# Fitting a helical minibinder to UspA

A lone phenylalanine sits on a strand of our target, in a site that spans strands, helices and a loop and is dotted with glutamates. The target is the universal stress protein UspA from Micrococcaceae, and the binder is a 78-residue minibinder.

Target sequence: MRIPDKKLRTVVLGYVLSPLGHAALEAAITECARRDAKLLVINSTRADRTVDKNYAFSDDLATLHSILQESGVTYEVRQFVSEQLASDDVIEAADEVDAELIVIGVRRRSPVGKMLMGSDSQRILLQADCNVLAVKA

Starting binder: SKEEKIEEILKQIIEQQKKKKKLQIILKKVLALIKKVPDKNSELYKKLAKERRKLQRKISEPNTKIYQLKFELKKVLQ

Structure prediction before any mutation:
Amino acid sequence: MRIPDKKLRTVVLGYVLSPLGHAALEAAITECARRDAKLLVINSTRADRTVDKNYAFSDDLATLHSILQESGVTYEVRQFVSEQLASDDVIEAADEVDAELIVIGVRRRSPVGKMLMGSDSQRILLQADCNVLAVKA
Amino acid sequence: SKEEKIEEILKQIIEQQKKKKKLQIILKKVLALIKKVPDKNSELYKKLAKERRKLQRKISEPNTKIYQLKFELKKVLQ
């Protein structure tokens, strides 16, 4: 007996505009394909007052959308301009959509310094209600 | 026809841009109000922050659609 799927499962990606973010994006797309899930991309941008944000954001966002379009994943991109922590925006979105997985990127550290997670990554791991995939670049 | 498809895509882009602009106008007002509230723990600040997040979520839908439509247009124009 087939049971109709009434709702796509969702993977949430906490995305930063950097090479680290690209590794996490690739992993999130792969997870969506494996799960037959849609991808919700969260990009939190700090509120700075003196820079032409539209130009810089348009180029980076166009690249992100092009990658997502080429992948064939069902997706939405949410961008927040806020003074709230980026981790809060990711956690709130994941709760809203009842996310199956949160994907984030983490930096590698030198062997002299121990691997220390940034405060945003640490908050997501401790406070999210779902599994978190931390992708090392 | 190819011309009819192009015109339909452009019409949809314009519709989504109008939706986005209406929301952006309201968002700018909310952001300006947030700047006037010094206590980030106040109930007023919390209400304004919730409205900011709600508006940003609402903007994301037409914004994503615009990028998808622009991508579709490029494919048709090849």
């Amino acid at each position: 007996m087939r049971i109709p799927d009434k709702k796509l499962r969702t993977v949430v990606l906490g995305y930063v505009l950097s090479p680290l973010g690209h590794a996490a994006l690739e992993a999130a797309i792969t997870e969506c394909a494996r799960r037959d899930a849609k991808l919700l991309v969260i990009n939190s941008t700090r509120a700075d007052r003196t820079v032409d944000k539209n130009y810089a954001f348009s180029d980076d966002l166009a690249t992100l959308h092009s990658i997502l379009q080429e992948s064939g994943v069902t997706y939405e991109v949410r961008q927040f301009v806020s003074e709230q922590l980026a981790s809060d925006d990711v956690i709130e979105a994941a709760d809203e959509v009842d996310a199956e997985l949160i994907v984030i990127g983490v930096r590698r550290r030198s062997p002299v310094g121990k691997m220390l997670m940034g405060s945003d990554s640490q908050r997501i791991l401790l406070q999210a209600d779902c599994n978190v995939l931390a992708v090392k670049a | 026809s190819k011309e009819e498809k192009i015109e339909e895509i452009l019409k949809q882009i314009i519709e989504q841009q109008k939706k986005k602009k209406k929301l952006q106008i309201i968002l700018k007002k909310v952001l300006a109000l947030i700047k006037k509230v010094p206590d980030k723990n106040s109930e007023l600040y919390k209400k304004l922050a919730k409205e900011r997040r709600k508006l940003q979520r609402k903007i994301s839908e037409p914004n994503t659609k615009i990028y998808q439509l622009k991508f579709e247009l490029k494919k048709v124009l090849q």

Every structure and outcome here is a computed prediction, with nothing measured at the bench. Each design makes substitutions in the binder and is compared with the baseline, the best design so far.

## 1. K40E/Y45M

The binder's loop residue Lys40 forms a salt bridge with the target's Glu83, which Tyr45 only grazes. Is K40E/Y45M predicted to improve on the baseline?

No, it is a large step backward, and no reliable pose emerges. Glu40 would put a negative charge beside another, so repulsion is a plausible cause, though Met45 may contribute.

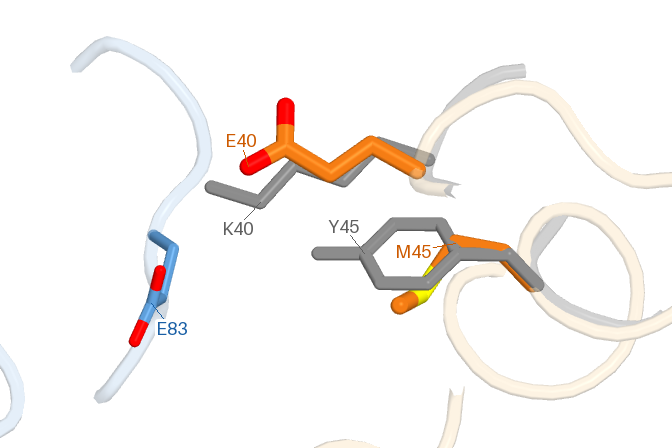
K40E/Y45M laid onto the earlier pose near the target's Glu83, with old side chains gray, new ones orange and target residues blue. Dashes in these pictures mark polar contacts in a single prediction; the text counts only contacts that most of the models share.

## 2. Q24E/F71W

Gln24, on the binder's first helix, makes no lasting contact, while Phe71, on the second, rests against the target's Gln69 and Glu70. Does Q24E/F71W reduce affinity?

No, predicted affinity seems steady, and the baseline stays. Glu24 remains out of contact and Trp71 lies against Gln69 alone, so the larger ring appears tolerated.

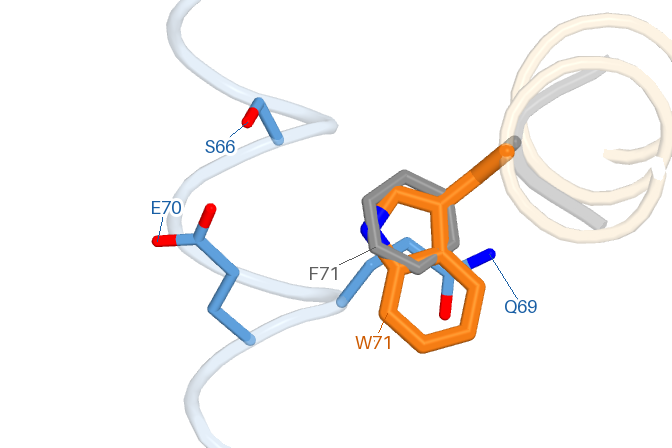
F71W with the target's Ser66, Gln69 and Glu70.

## 3. K40R/R53K/Q56T/S60H

Lys40 pairs with the target's Glu83, and Arg53 with its Glu92. The binder's Gln56 lies against Phe80 and Val81, hydrogen-bonding to the latter's backbone, while its Ser60 bonds to Glu76 and touches Arg78. With K40R/R53K/Q56T/S60H, would binding remain the same?

No, predicted binding falls sharply, leaving no trustworthy pose. Both positive charges are retained, so shape is the likelier problem: threonine may not reach the backbone, and histidine may crowd the strand.

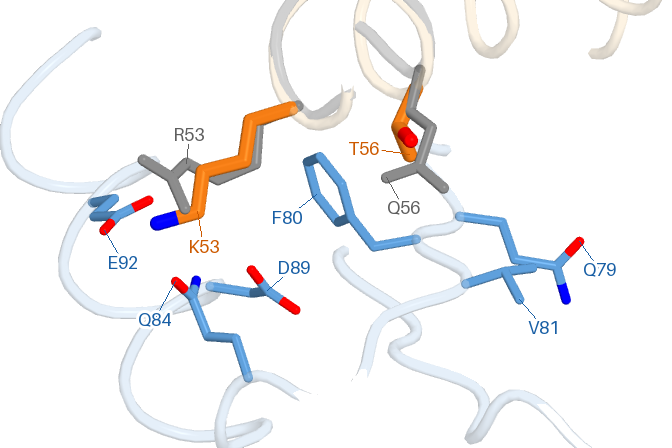
R53K and Q56T laid onto the earlier pose, near the target's Phe80, Val81 and Glu92.

## 4. R57N/T64A

The binder's Arg57 forms a salt bridge with the target's Glu96 but also presses against the like-charged Arg78. Its Thr64 nestles against His65 and Tyr75 and hydrogen-bonds to the backbone of Val77. Does R57N/T64A strengthen the hold?

No, modelled binding gets much weaker, and the pose is uncertain. Alanine has no hydroxyl for the backbone bond and asparagine cannot form a salt bridge; either loss might matter.

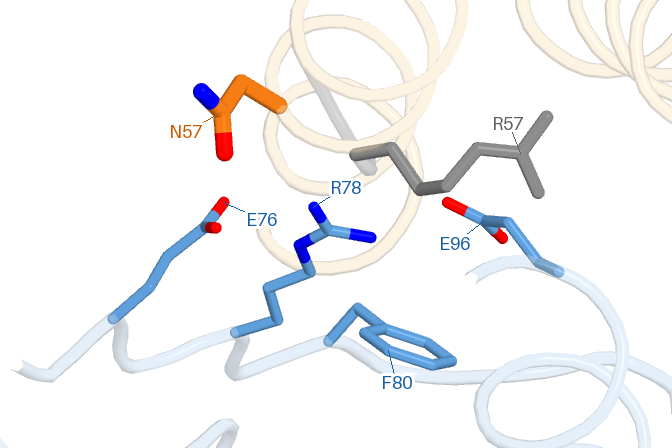
R57N with the target's Glu76, Arg78, Phe80 and Glu96.

## 5. K35G/R53M

Lys35, on the first helix, has no regular partner, whereas Arg53 packs and pairs with the target's Glu92. Where does K35G/R53M land relative to the baseline?

Below it, in the prediction. The binder adopts a different pose, with Met53 against the target's Arg34. Losing the charge may release the helix from Glu92, although glycine could also loosen the binder's fold.

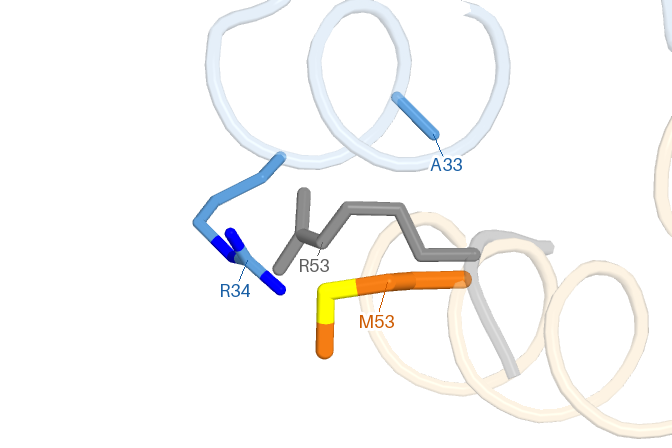
R53M near the target's Ala33 and Arg34, with the old binder laid onto the new pose.

## 6. S60N/E61W

Ser60 hydrogen-bonds to the target's Glu76 beside Arg78, and the binder's Glu61 just brushes Glu76. Should we expect S60N/E61W to be an improvement?

No, the prediction is far poorer, with no convincing placement. Both side chains grow, and where a serine sits close against a strand there may be little room to spare.

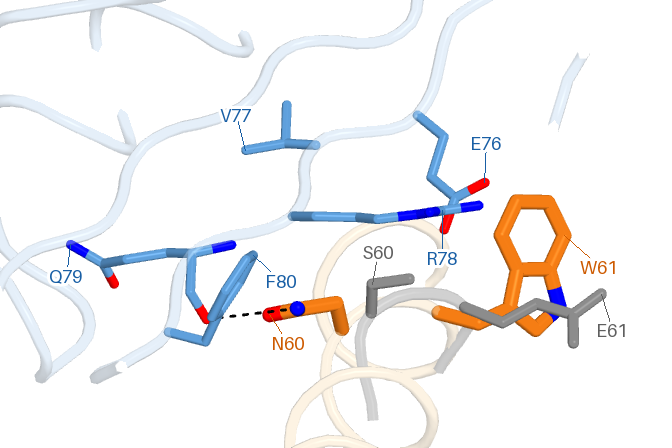
S60N/E61W beside the target's strand from Glu76 to Phe80.

## 7. Q56V/S60Q/E61Q/Y67L

The binder's Gln56 and Ser60 bond to the target's Val81 backbone and Glu76, respectively, and its Glu61 skims Glu76. Tyr67 covers Leu61, Ala62 and His65 on a target helix. Does Q56V/S60Q/E61Q/Y67L lower affinity?

Yes, predicted affinity drops steeply, and the complex has no dependable pose. Valine's side chain cannot hydrogen-bond, glutamine is long for position 60, and leucine covers less than tyrosine. We cannot separate these effects.

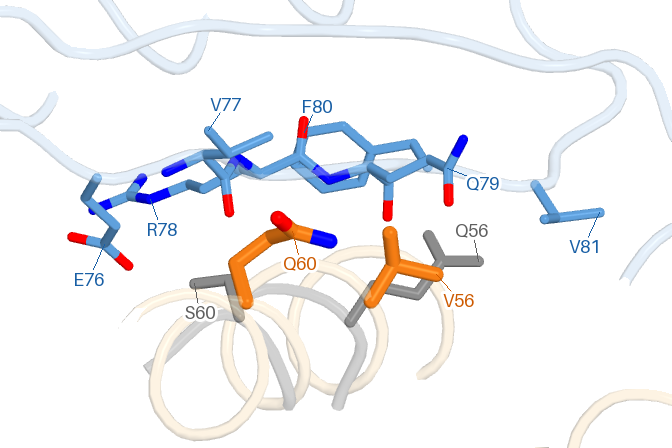
S60Q and Q56V laid onto the earlier pose, along the target's Glu76 to Val81.

## 8. I9L/L10K/E61Q/F71W

Ile9 and Leu10, on the first helix, make no lasting target contact. Glu61 grazes the target's Glu76, and Phe71 meets its Gln69 and Glu70. If I9L/L10K/E61Q/F71W were the only difference, would binding stay the same?

No, it is predicted to increase, and this becomes the baseline. Trp71 now spreads over Ser66 as well, while Gln61 still skims Glu76, without a negative charge. The Lys40 salt bridge disappears, so it seems dispensable. Broader packing and less repulsion may both help, but F71W brought no gain in design 2, and no substitution earns sole credit.

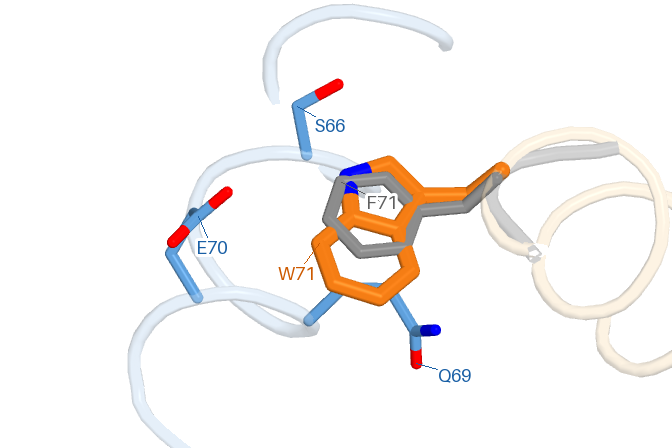
F71W with the target's Ser66, Gln69 and Glu70.

## 9. L27W/A49L/Q56N/Q68A

Leu27 has no steady partner, and Ala49 lightly brushes the target's Glu83. Gln56 holds Phe80 and the Val81 backbone, while Gln68 leans on the target's Gln69 and Tyr75. Does L27W/A49L/Q56N/Q68A tighten the grip?

No, computed binding is far weaker, with no credible pose. Asparagine keeps the amide but shortens its reach, and alanine gives up packing surface. The bulkier Trp27 and Leu49 could also interfere.

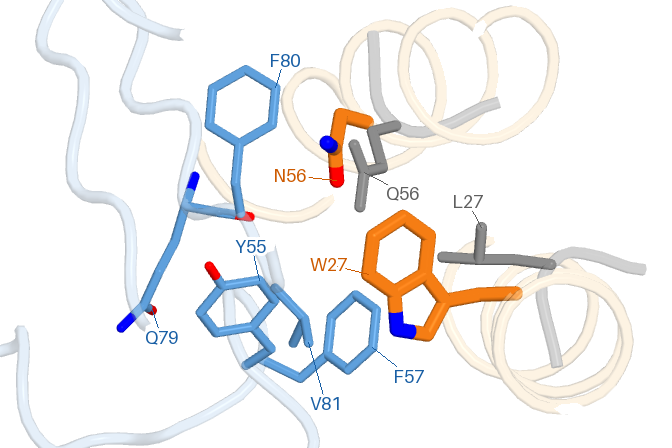
Q56N and L27W with the target's Tyr55, Phe57, Phe80 and Val81.

## 10. K20I/Q56E/R57Q/N63T

Lys20 and Asn63 have no regular contacts. Gln56 bonds to the target's Val81 backbone, and Arg57 lies against Arg78 while pairing with Glu96. Where does K20I/Q56E/R57Q/N63T fall against the baseline?

Far below it, as modelled. Glu56 still touches Phe80 but loses the backbone bond, perhaps because a carboxylate cannot donate hydrogen as an amide does. Gln57 stays on Arg78 and meets Glu96 with a hydrogen bond instead of a salt bridge. The binder's Gln68 also slips off Tyr75, so several losses may add up.

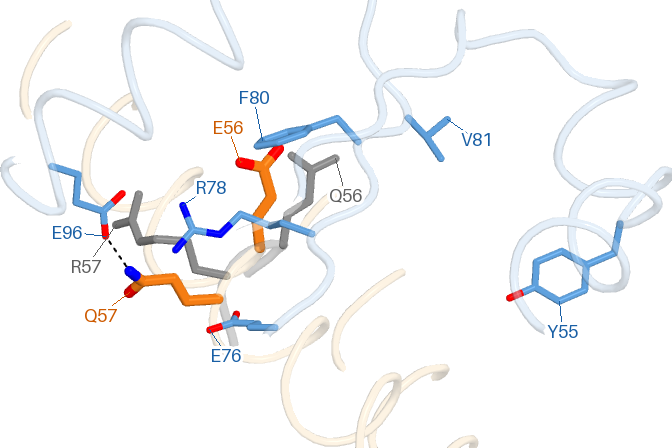
R57Q and Q56E with the target's Arg78, Phe80, Val81 and Glu96.

## 11. Q61A/Q68R

The binder's Gln61 makes glancing contact with the target's Glu76, and its Gln68 rests on Gln69 and Tyr75. Is Q61A/Q68R predicted to do better than the baseline?

No, it is a step backward. Ala61 keeps the faint contact, while Arg68 retains Gln69 but leaves Tyr75. That lost packing is the most visible explanation, suggesting that glutamine fits this spot better.

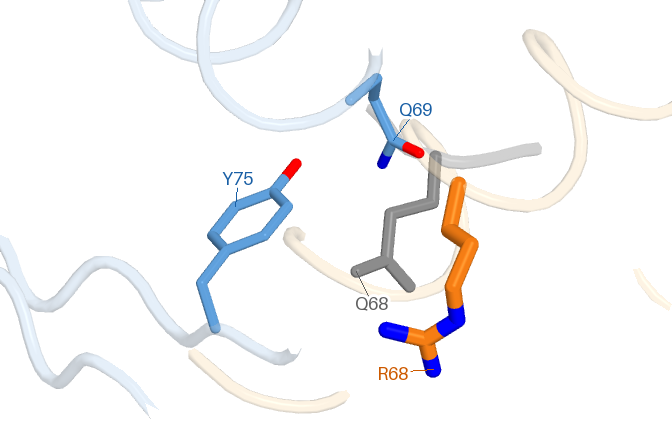
Q68R with the target's Gln69 and Tyr75.

## 12. I14K/R52Y/N63Q/Y67Q

Ile14 and Asn63 do not steadily engage the target. Arg52 now packs and pairs with its Glu83, and Tyr67 spans its Leu61, Ala62 and His65. Does I14K/R52Y/N63Q/Y67Q cost affinity?

Yes, predicted affinity decreases. Tyr52 loses the salt bridge and merely grazes Val81, and Gln67 keeps only His65, probably a poor substitute for a ring on a partly nonpolar patch. Lys40 regains Glu83, apparently without making up the difference.

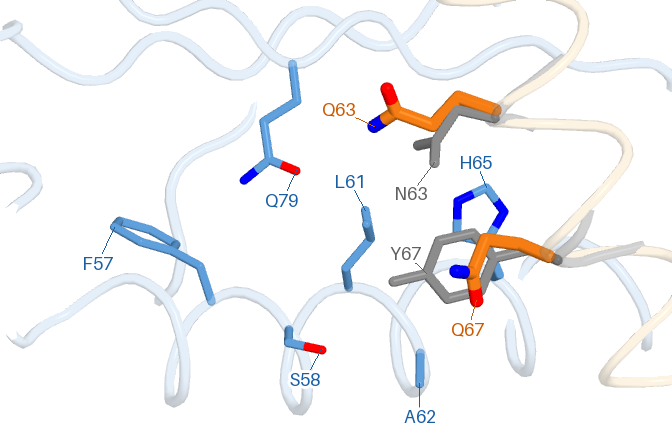
Y67Q and N63Q with the target's Phe57, Leu61, Ala62 and His65.

## 13. R57I/N63D

Arg57 sits between attraction to the target's Glu96 and repulsion from its Arg78, while Asn63 has no lasting partner. With R57I/N63D as the only change, would binding hold level?

No, predicted binding rises greatly, giving us a new baseline. Ile57 packs against Arg78 and Phe80, and the binder's Arg53 takes over the salt bridge with Glu96. The likely gain is nonpolar packing without neighbouring positive charges. Asp63 makes no steady contact, though an indirect contribution remains possible.

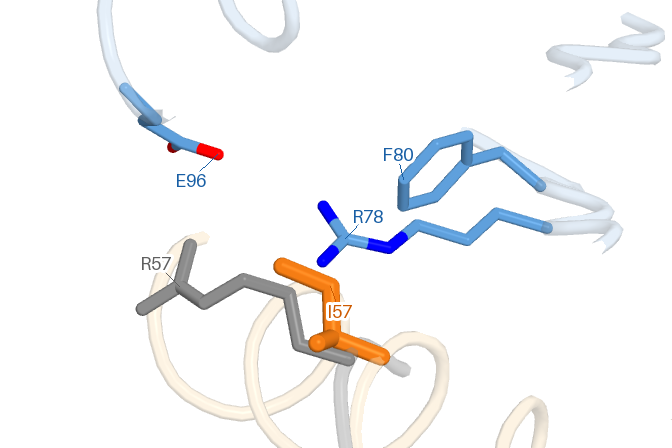
R57I with the target's Arg78, Phe80 and Glu96.

## 14. A49E/Q61E/T64V/Y67L

Ala49 now lacks a steady contact, and Gln61 brushes the target's Glu76. Thr64 bonds to the Val77 backbone beside His65 and Tyr75, and Tyr67 lies along the target helix. Does A49E/Q61E/T64V/Y67L strengthen binding?

No, it is predicted to weaken greatly, and no firm pose is found. Valine mimics threonine's shape but lacks its hydroxyl, leucine removes the ring, and the new glutamates approach an already acidic surface. Any of these could hurt.

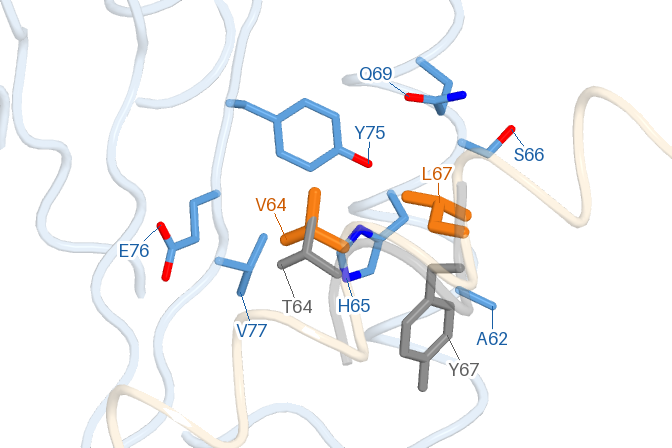
Y67L and T64V laid onto the earlier pose, near the target's Ala62, His65, Tyr75 and Val77.

## 15. I34F/R52L/I57L/T64A

The binder's Ile34 skims the target's Glu83, with which Arg52 pairs while touching Ser82. Ile57 lies on Arg78 and Phe80, and Thr64 bonds to Val77. Where does I34F/R52L/I57L/T64A stand?

Far beneath the baseline in the prediction, without a reliable pose. Leu52 cannot make the salt bridge, nor Ala64 the hydrogen bond. Those plausible losses prevent us from judging leucine against isoleucine at position 57.

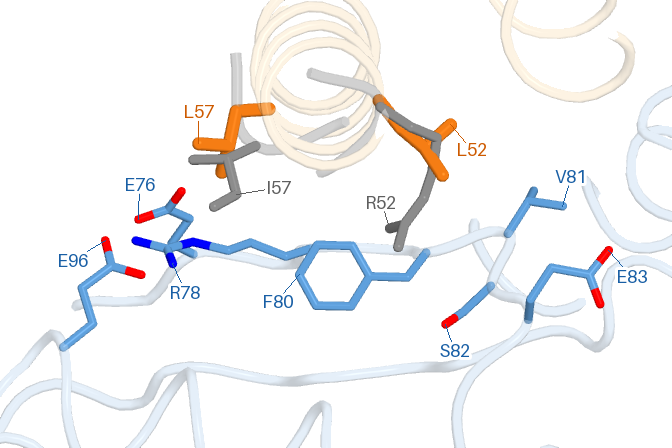
I57L and R52L with the target's Arg78, Phe80, Ser82 and Glu83.

## 16. R53M/S60E

Arg53 now rests on the target's Phe80 and pairs with Glu92 and Glu96. Ser60 bonds to Glu76 next to Arg78. Is R53M/S60E expected to improve matters?

No, it is a large predicted setback, with the pose left in doubt. Methionine cannot pair with the glutamates, and Glu60 would bring bulk and a like charge toward Glu76. Both seem unsuitable.

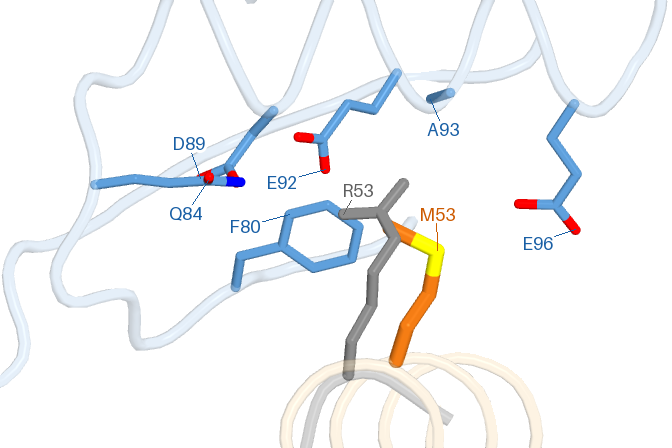
R53M with the target's Phe80, Glu92 and Glu96.

## 17. A49K/R52Y

Ala49 has no regular partner, while Arg52 touches the target's Ser82 and pairs with Glu83. Does A49K/R52Y reduce affinity?

Yes, modelled affinity declines. Lys49 picks up the salt bridge with Glu83, but Tyr52 only brushes Val81, and Arg53 loses Glu96. Moving the charge along the helix seemingly fails to replace what Arg52 provides.

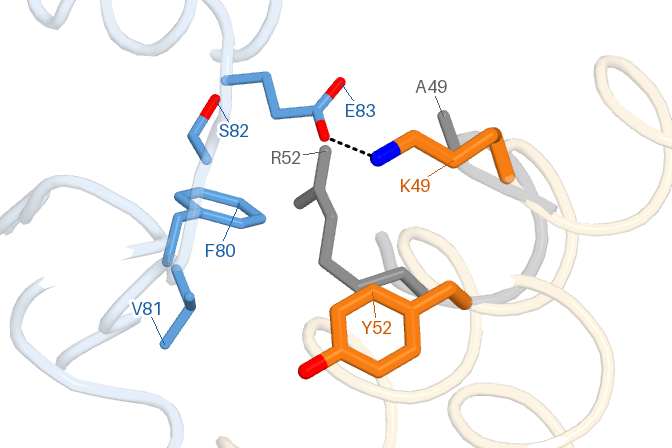
R52Y and A49K with the target's Phe80, Val81, Ser82 and Glu83.

## What UspA wants from a binder

The best is design 13, which adds R57I/N63D to I9L/L10K/E61Q/F71W. It is predicted to bind far better than the start, with a confidently modelled interface.

Its sequence: SKEEKIEELKKQIIEQQKKKKKLQIILKKVLALIKKVPDKNSELYKKLAKERRKLQIKISQPDTKIYQLKWELKKVLQ

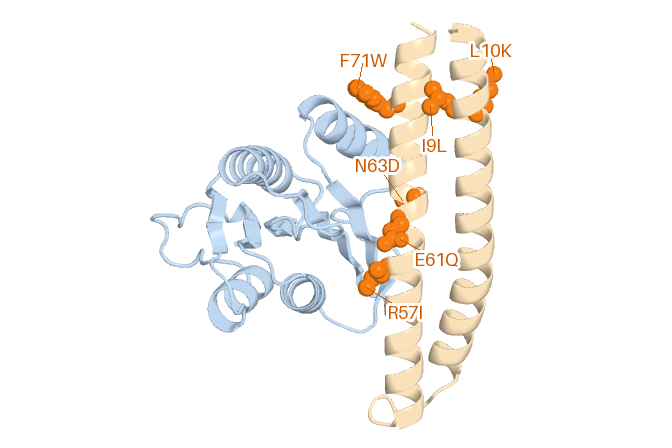
The final complex, with the target pale blue, the binder pale orange and side chains that differ from the start as orange spheres.

The binder's second helix carries the interface. Because substitutions always came in groups, each preference is an inference. At one end, the predictions favor arginines at 52 and 53, facing the target's Glu83, Glu92 and Glu96, and nonpolar isoleucine at 57 against its Arg78 and Phe80.

In the middle, they favor precisely sized hydrogen-bonding side chains: Gln56 for the target's Val81 backbone, little Ser60 for its Glu76, and Thr64 for its Val77 backbone. At the other end, they favor Tyr67 over the target's Leu61, Ala62 and His65, Gln68 against its Tyr75, and an aromatic ring at 71 by its Gln69.

The predictions argue against removing the charge at 52 or 53, shortening or charging 56, enlarging 60, dropping the hydroxyl at 64 or the ring at 67, and placing acids close to the target's glutamates.